# A helical minibinder on the surface of Brucella VapC

The surface that this binder covered on the Brucella ribonuclease VapC was mostly helical, with leucines, isoleucines and a tyrosine lying among polar and charged side chains. The binder, 63 residues long, laid two helices and their connecting loop across it.

Target sequence: MYIDASAIVAIIIDEQDAAHLLTKLKQSAKPIYYSPVTFFEASVSIARQYANDTVGPQAPIAPEHIQNAQRLVEQLLKTLNAREVTVAAKTGRIAVETAATYGKVVAHPARLNMGDCFVYACTKELRIPLLCKGNDFPQTDIELA

Starting binder: MTEEEEEEREERMMRDTLEHLIDILLFFFDDDEDEEFFEEVLESLEEFARSFIRRLARRRRRR

This is the structural model for those sequences.
Amino acid sequence: MYIDASAIVAIIIDEQDAAHLLTKLKQSAKPIYYSPVTFFEASVSIARQYANDTVGPQAPIAPEHIQNAQRLVEQLLKTLNAREVTVAAKTGRIAVETAATYGKVVAHPARLNMGDCFVYACTKELRIPLLCKGNDFPQTDIELA
Amino acid sequence: MTEEEEEEREERMMRDTLEHLIDILLFFFDDDEDEEFFEEVLESLEEFARSFIRRLARRRRRR
């Protein structure tokens, strides 16, 4: 399965959702995949969450918080034995098509941002289900794990 | 909120996260199989924890 940043963040920060997501990951017979886009989104999202909880929602994120979040994401991906996939030019074209179909920029209820569109594209190219949290991807035609 | 209060919250959140990473490791590596992979992941977690603890110690001495 492909692991979205929303699931990575939930595992690292939110223990209640973490148990459900971890169970699905352990039961996966196939490798866990991610991309550089997912790695970036998870790292920055965790850093933003820590800044919100310590300083406040409007505060700038300290560089140290991003570096710490990156190491947490790296540690989790290593524990999962996750495999990084390449984001190629074709992936980018599929992501643009995804933005036109499900994107926030076209006001679709799924509200997929740039990173979500690349996750959709990677997942479709691999023909694997997506592990995610929240209401965005369920409003697309993607196969959910 | 003061810098000291922010640092205390950050330290507590990082401690909780480290403890959670240990639980995740134990969940994935029951008494099962790949000892080489388990040891590799454990060494990575030890390095992370050691680095974190050293930073906490340096912060406390700079006060």

All structures and binding outcomes described here were computed, and none came from an experiment. Each mutant was made from the baseline, the best binder found up to that point, and was compared with it.

## The first helix and the loop

With threonine in place of Met1, phenylalanine in place of Glu6 and histidine in place of Phe27, the predicted interaction was undermined. Met1 had rested on the target's Thr54 and Val55, and Glu6 on Val55. Phe27 had covered the target's Leu22, Thr23 and Lys26, with a backbone hydrogen bond to the lysine. The mutant could not be placed reliably. Poorer nonpolar packing may have contributed, but no mutation could be blamed individually, and none was kept.

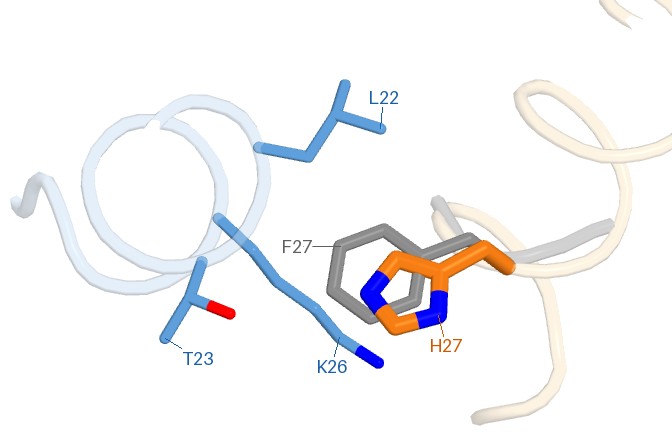
Histidine (orange) in place of Phe27 (gray), with the target's Leu22, Thr23 and Lys26 in blue. Dashes in these pictures mark polar contacts in a single prediction; only those that persist from model to model count as bonds in the text.

Glycine in place of Asp32 was examined next, and modelled binding was essentially unaffected. Neither residue made lasting contact with the target from this loop position. The baseline stood.

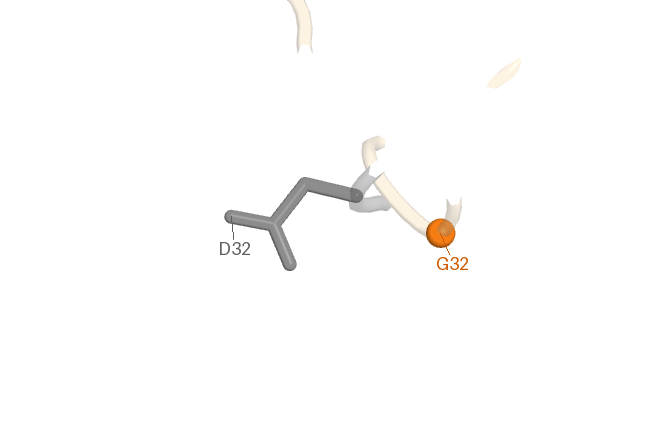
Glycine in place of Asp32, with no target residue near enough to be drawn.

Tryptophan in place of Thr17 weakened predicted binding. The threonine, midway along the first helix, had hydrogen-bonded to the target's Tyr50 and lain against its Leu72. No dependable binding mode emerged for the mutant, perhaps because the indole was too large for the space. Threonine stayed.

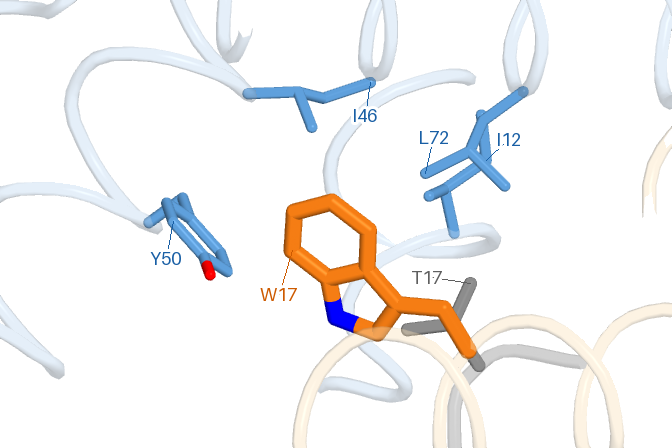
Tryptophan in place of Thr17, among the target's Ile12, Ile46, Tyr50 and Leu72.

## The paired faces of the helices

The mutant with threonine in place of Phe28 and glutamine in place of Leu45 was predicted to have lower affinity. Phe28 had nestled among the target's Leu22, Leu25, Lys26, Thr79 and Leu80, while Leu45, on the second helix, had met the target's Gln75 through packing and a backbone hydrogen bond. Both mutations traded nonpolar surface for polar groups, a plausible reason why the mutant's placement became uncertain. It was discarded.

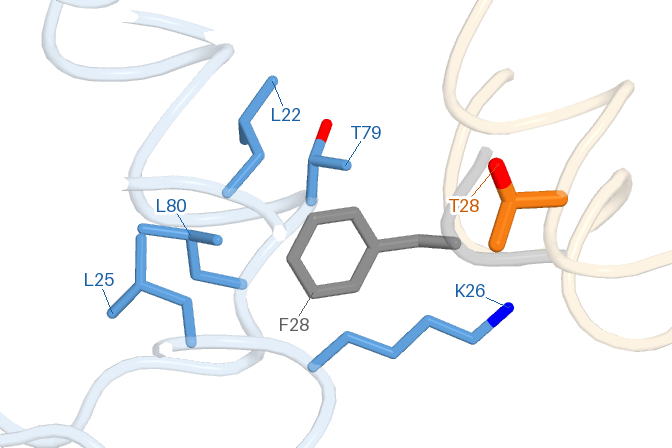
Threonine in place of Phe28, overlaid on the earlier pose beside the target's Leu22, Leu25, Lys26, Thr79 and Leu80.

With leucine in place of Met14, computed binding held steady against the baseline. This first-helix methionine had only grazed the target's Tyr50 and Asn68, and leucine just brushed Asn68. The conservative exchange was not adopted.

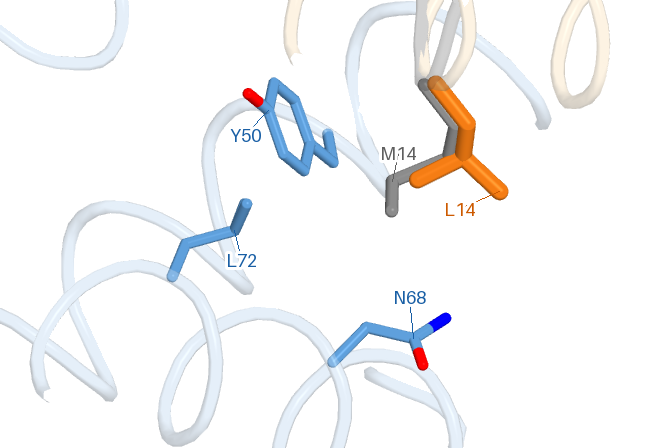
Leucine in place of Met14, near the target's Tyr50, Asn68 and Leu72.

The predicted consequence of arginine in place of Glu6, glutamate in place of Ile24 and lysine in place of Glu40 was weaker binding. On the target, Glu6 had touched Val55, Ile24 had sat against Leu22 and Leu76, and Glu40 had leaned on Lys78. The mutant gave no trustworthy complex and was dropped. Burying a carboxylate among leucines is costly, and neighbouring lysines repel, so either effect might have been responsible.

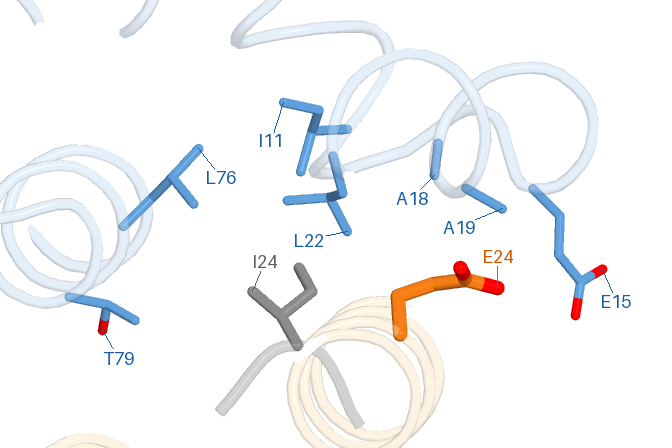
Glutamate in place of Ile24, with target residues including Ile11, Leu22, Leu76 and Thr79.

## Along the target's Arg71 and Lys78

Due to aspartate in place of Ser51, the modelled interaction was reinforced. From the second helix, serine had scarcely reached the target's Arg71, whereas aspartate formed a salt bridge with it. Since this was the only mutation, the new charge pair was the likely cause. The mutant became the baseline.

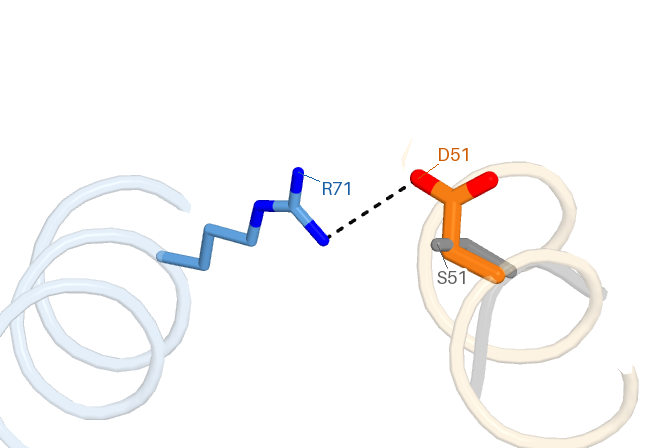
Aspartate in place of Ser51, beside the target's Arg71.

Asparagine in place of His20 was examined together with aspartate in place of Ser44, and predicted binding was enhanced. Histidine had hydrogen-bonded to the backbone of the target's Ile11 and touched Ile12 and Asp14. Asparagine bonded to the backbones of both isoleucines and stayed against Asp14. Binder position 44 exchanged a hydrogen bond to the target's Gln75 for a salt bridge to its Lys78, which also paired with the binder's Glu40.

Elsewhere, the binder's Leu25 gained contact with the target's Thr79, while its Leu21 and Phe27 lost the target's Gln75 and Thr23, respectively. Both mutations were carried forward, their separate contributions unresolved.

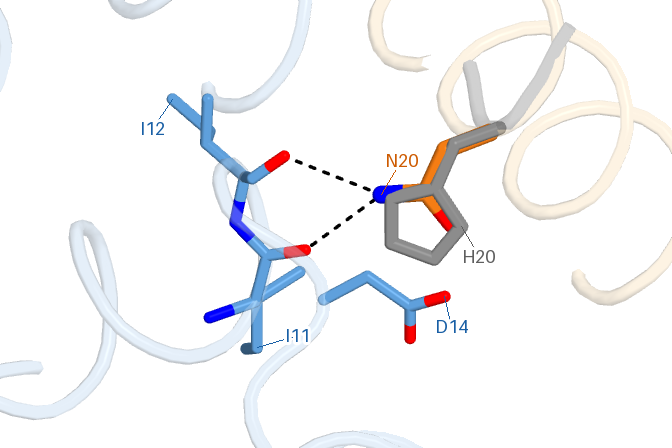
Asparagine in place of His20, beside the target's Ile11, Ile12 and Asp14.

Leucine in place of Val41 and glutamine in place of Arg55 together strengthened computed binding. Valine had touched only the target's Lys78, but leucine also reached Thr79 and made a backbone hydrogen bond to Gln75. Glutamine kept the arginine's hydrogen bond to the target's Asn68 but gave up its salt bridge to Glu64.

The binder's Glu10 no longer lay near that like-charged glutamate, and its Met14 and Glu40 lost some packing. Better filling by leucine or reduced repulsion may have outweighed the losses. Both mutations entered the baseline.

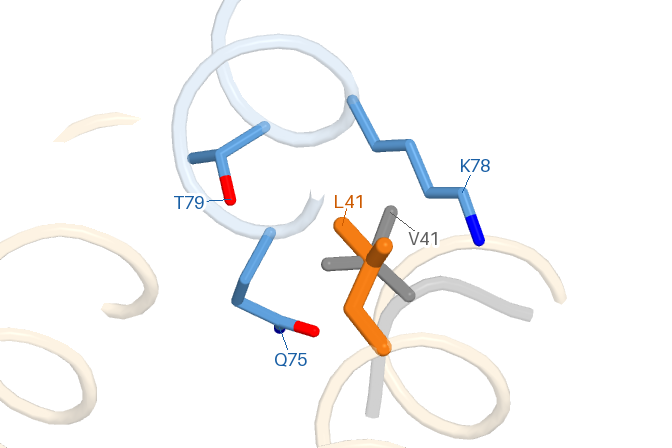
Leucine in place of Val41, with the target's Gln75, Lys78 and Thr79.

## Around the target's Ile12

The mutant with leucine in place of Thr17 was predicted to have higher affinity. Threonine's hydrogen bond to the target's Tyr50 disappeared, but leucine settled among the target's Ile12, Ile13, Tyr50 and Leu72, and the binder's Glu10 took up hydrogen bonding to the tyrosine. The binder's Met14 lost the target's Leu72, and its Leu41 lost the backbone bond to Gln75. Given the earlier tryptophan result, this pocket seemed to suit a nonpolar side chain of moderate size. Leucine was retained.

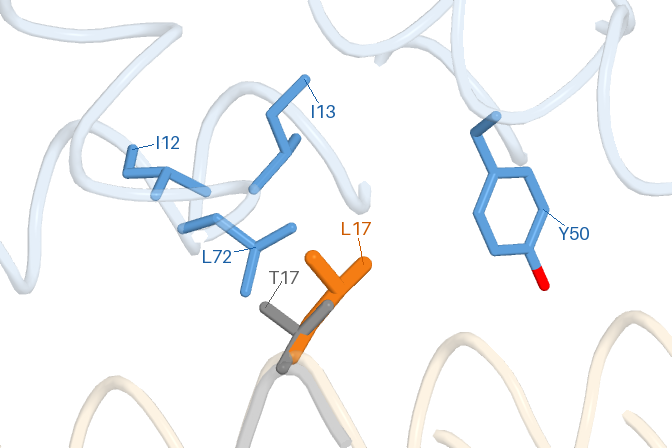
Leucine in place of Thr17, among the target's Ile12, Ile13, Tyr50 and Leu72.

With isoleucine in place of Asn20 and glycine in place of the binder's Leu25, modelled binding deteriorated sharply against the baseline. No reliable complex was found. An isoleucine side chain could not reproduce asparagine's hydrogen bonds to the target backbone. Leu25 had only skimmed the target's Thr79, but glycine may have destabilized the first helix itself. Neither mutation was kept.

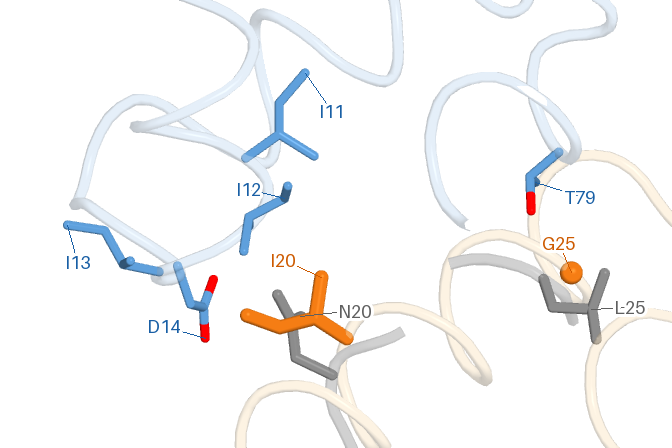
Isoleucine in place of Asn20 and glycine in place of Leu25, overlaid on the earlier pose near the target's Ile11 to Asp14 and Thr79.

## The loop and the interface margins

The computed consequence of serine in place of Asp30, arginine in place of Phe37 and aspartate in place of Glu46 was stronger binding. In the loop, a salt bridge to the target's Lys26 became a hydrogen bond. Phe37 had hardly met the target's Lys78, whereas arginine hydrogen-bonded to that residue's backbone and lay against Asn81. Binder position 46 had no persistent contact in either form. Arginine offered the most visible explanation, though it was never tested alone, and all three mutations were adopted.

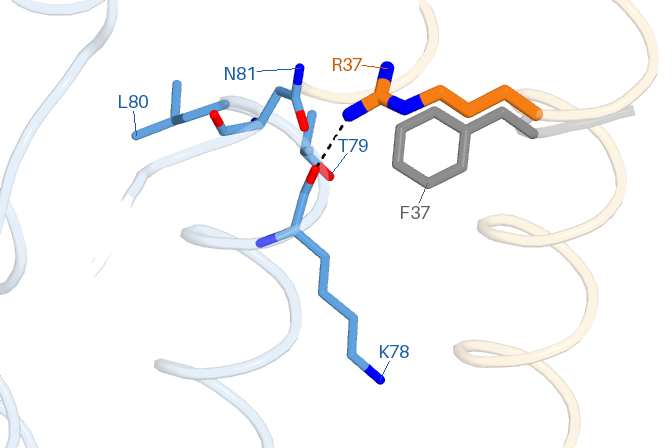
Arginine in place of Phe37, beside the target's Lys78, Thr79, Leu80 and Asn81.

With aspartate in place of Glu43, the predicted interaction was essentially undisturbed. The charge was conserved, and neither side chain steadily engaged the target from the second helix. Glutamate remained.

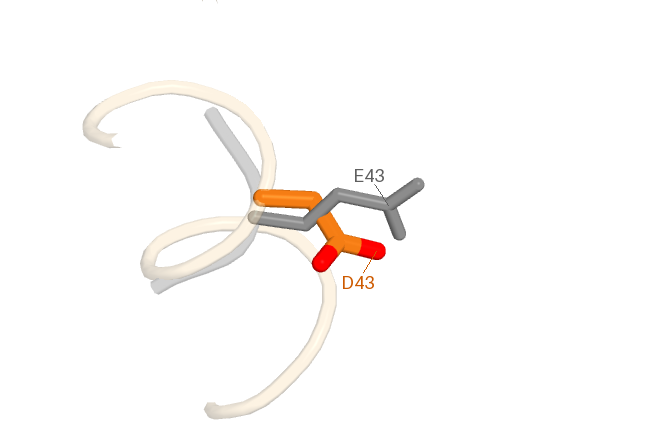
Aspartate in place of Glu43, with no target residue close enough to show.

## Across the middle of the interface

When threonine in place of Asn20 was examined, modelled binding was about the same. Threonine only brushed the target's Ile11 and Ile12, without asparagine's hydrogen bonds. Those bonds therefore seemed dispensable, and their loss alone was unlikely to explain the steep decline of the isoleucine and glycine mutant. The baseline kept asparagine.

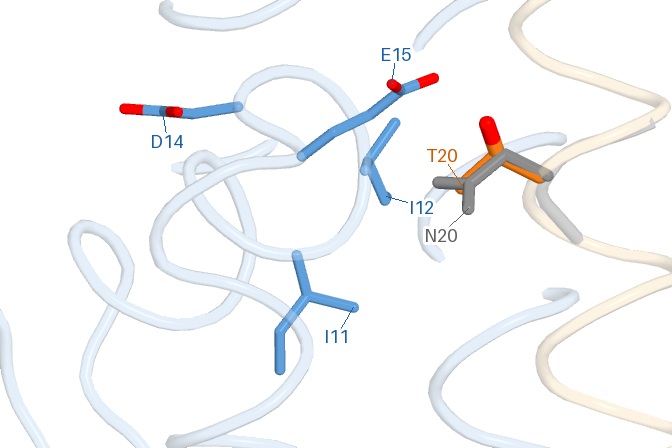
Threonine in place of Asn20, near the target's Ile11, Ile12, Asp14 and Glu15.

Arginine in place of Glu47 and tyrosine in place of Phe48 greatly weakened predicted binding. Glu47 had lain just within reach of the target's Arg71, and Phe48 had pressed against its Asn68, Arg71 and Leu72. The mutant had no well-defined placement and was set aside. Repulsion between arginines or a poorly accommodated hydroxyl could have contributed, but the two were not separated.

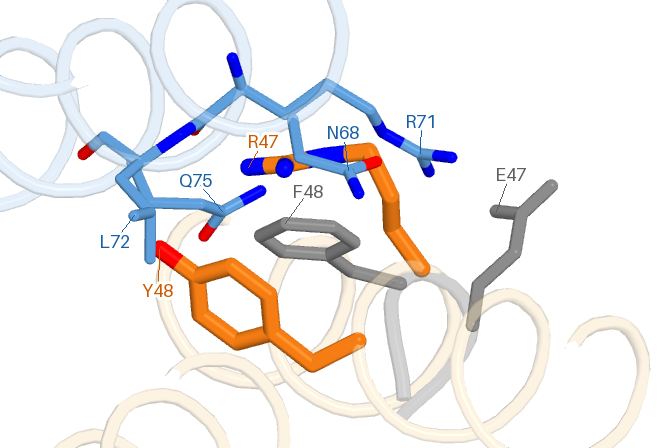
Tyrosine in place of Phe48 and arginine in place of Glu47, overlaid on the earlier pose with the target's Asn68, Arg71, Leu72 and Gln75.

The mutant with arginine in place of Met13 was predicted to preserve affinity. Methionine had rested on the target's Tyr50, Asp53 and Thr54. Arginine kept these partners and formed a salt bridge with Asp53, while at Tyr50 the binder's Leu17 gained packing and its Glu10 lost a hydrogen bond. Gains and losses may have cancelled, and methionine stayed.

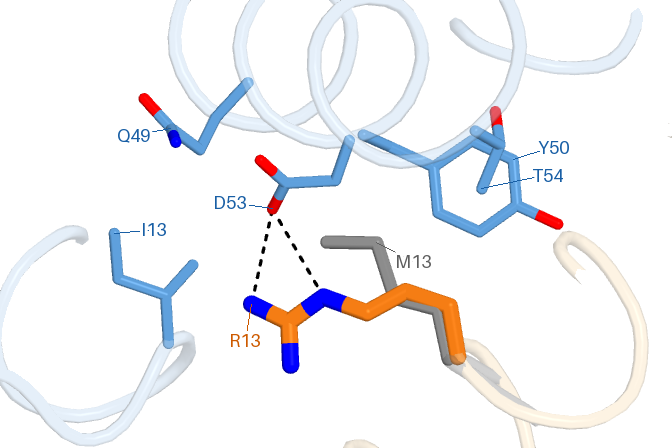
Arginine in place of Met13, with the target's Ile13, Gln49, Tyr50, Asp53 and Thr54.

## The whole interface

The best design carried Leu17, Asn20, Ser30, Arg37, Leu41, Asp44, Asp46, Asp51 and Gln55. It was predicted to bind far better than the starting binder, and its interface was modelled with confidence.

Final binder: MTEEEEEEREERMMRDLLENLIDILLFFFSDDEDEERFEELLEDLDEFARDFIRQLARRRRRR

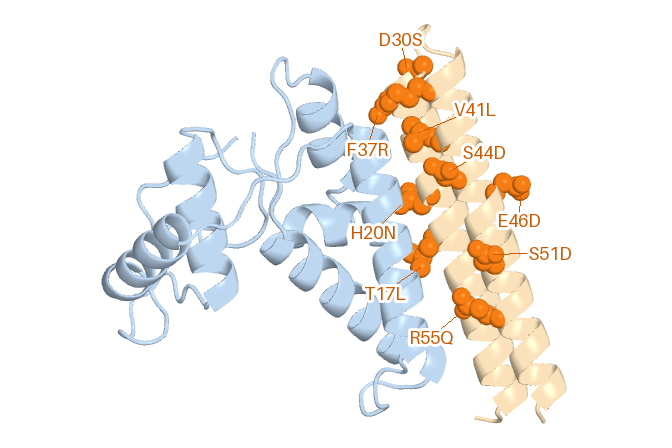
The final complex, with the target pale blue, the binder pale orange and the mutated side chains as orange spheres.

The predictions favored a nonpolar binder face over the target's leucines and isoleucines. Leucine at position 17 had the most direct support, and Leu21, Ile24, Phe27, Phe28, Leu41, Leu45 and Phe48 supplied much of the remaining packing. Around this face they favored complementary polar groups, most clearly Asp51 opposite the target's Arg71. Asp44 and Arg37 at the target's Lys78, and Gln55 at its Asn68, were supported only in combination with other mutations.

Binder positions 13, 14, 20, 32 and 43 each tolerated a substitution, and an added salt bridge did not always help. The predictions disfavored tryptophan at position 17. Less certainly, because the mutations came in groups, they also disfavored polar replacements in the nonpolar face, positive charges facing the target's Arg71 or Lys78, and isoleucine at position 20 paired with glycine inside the first helix.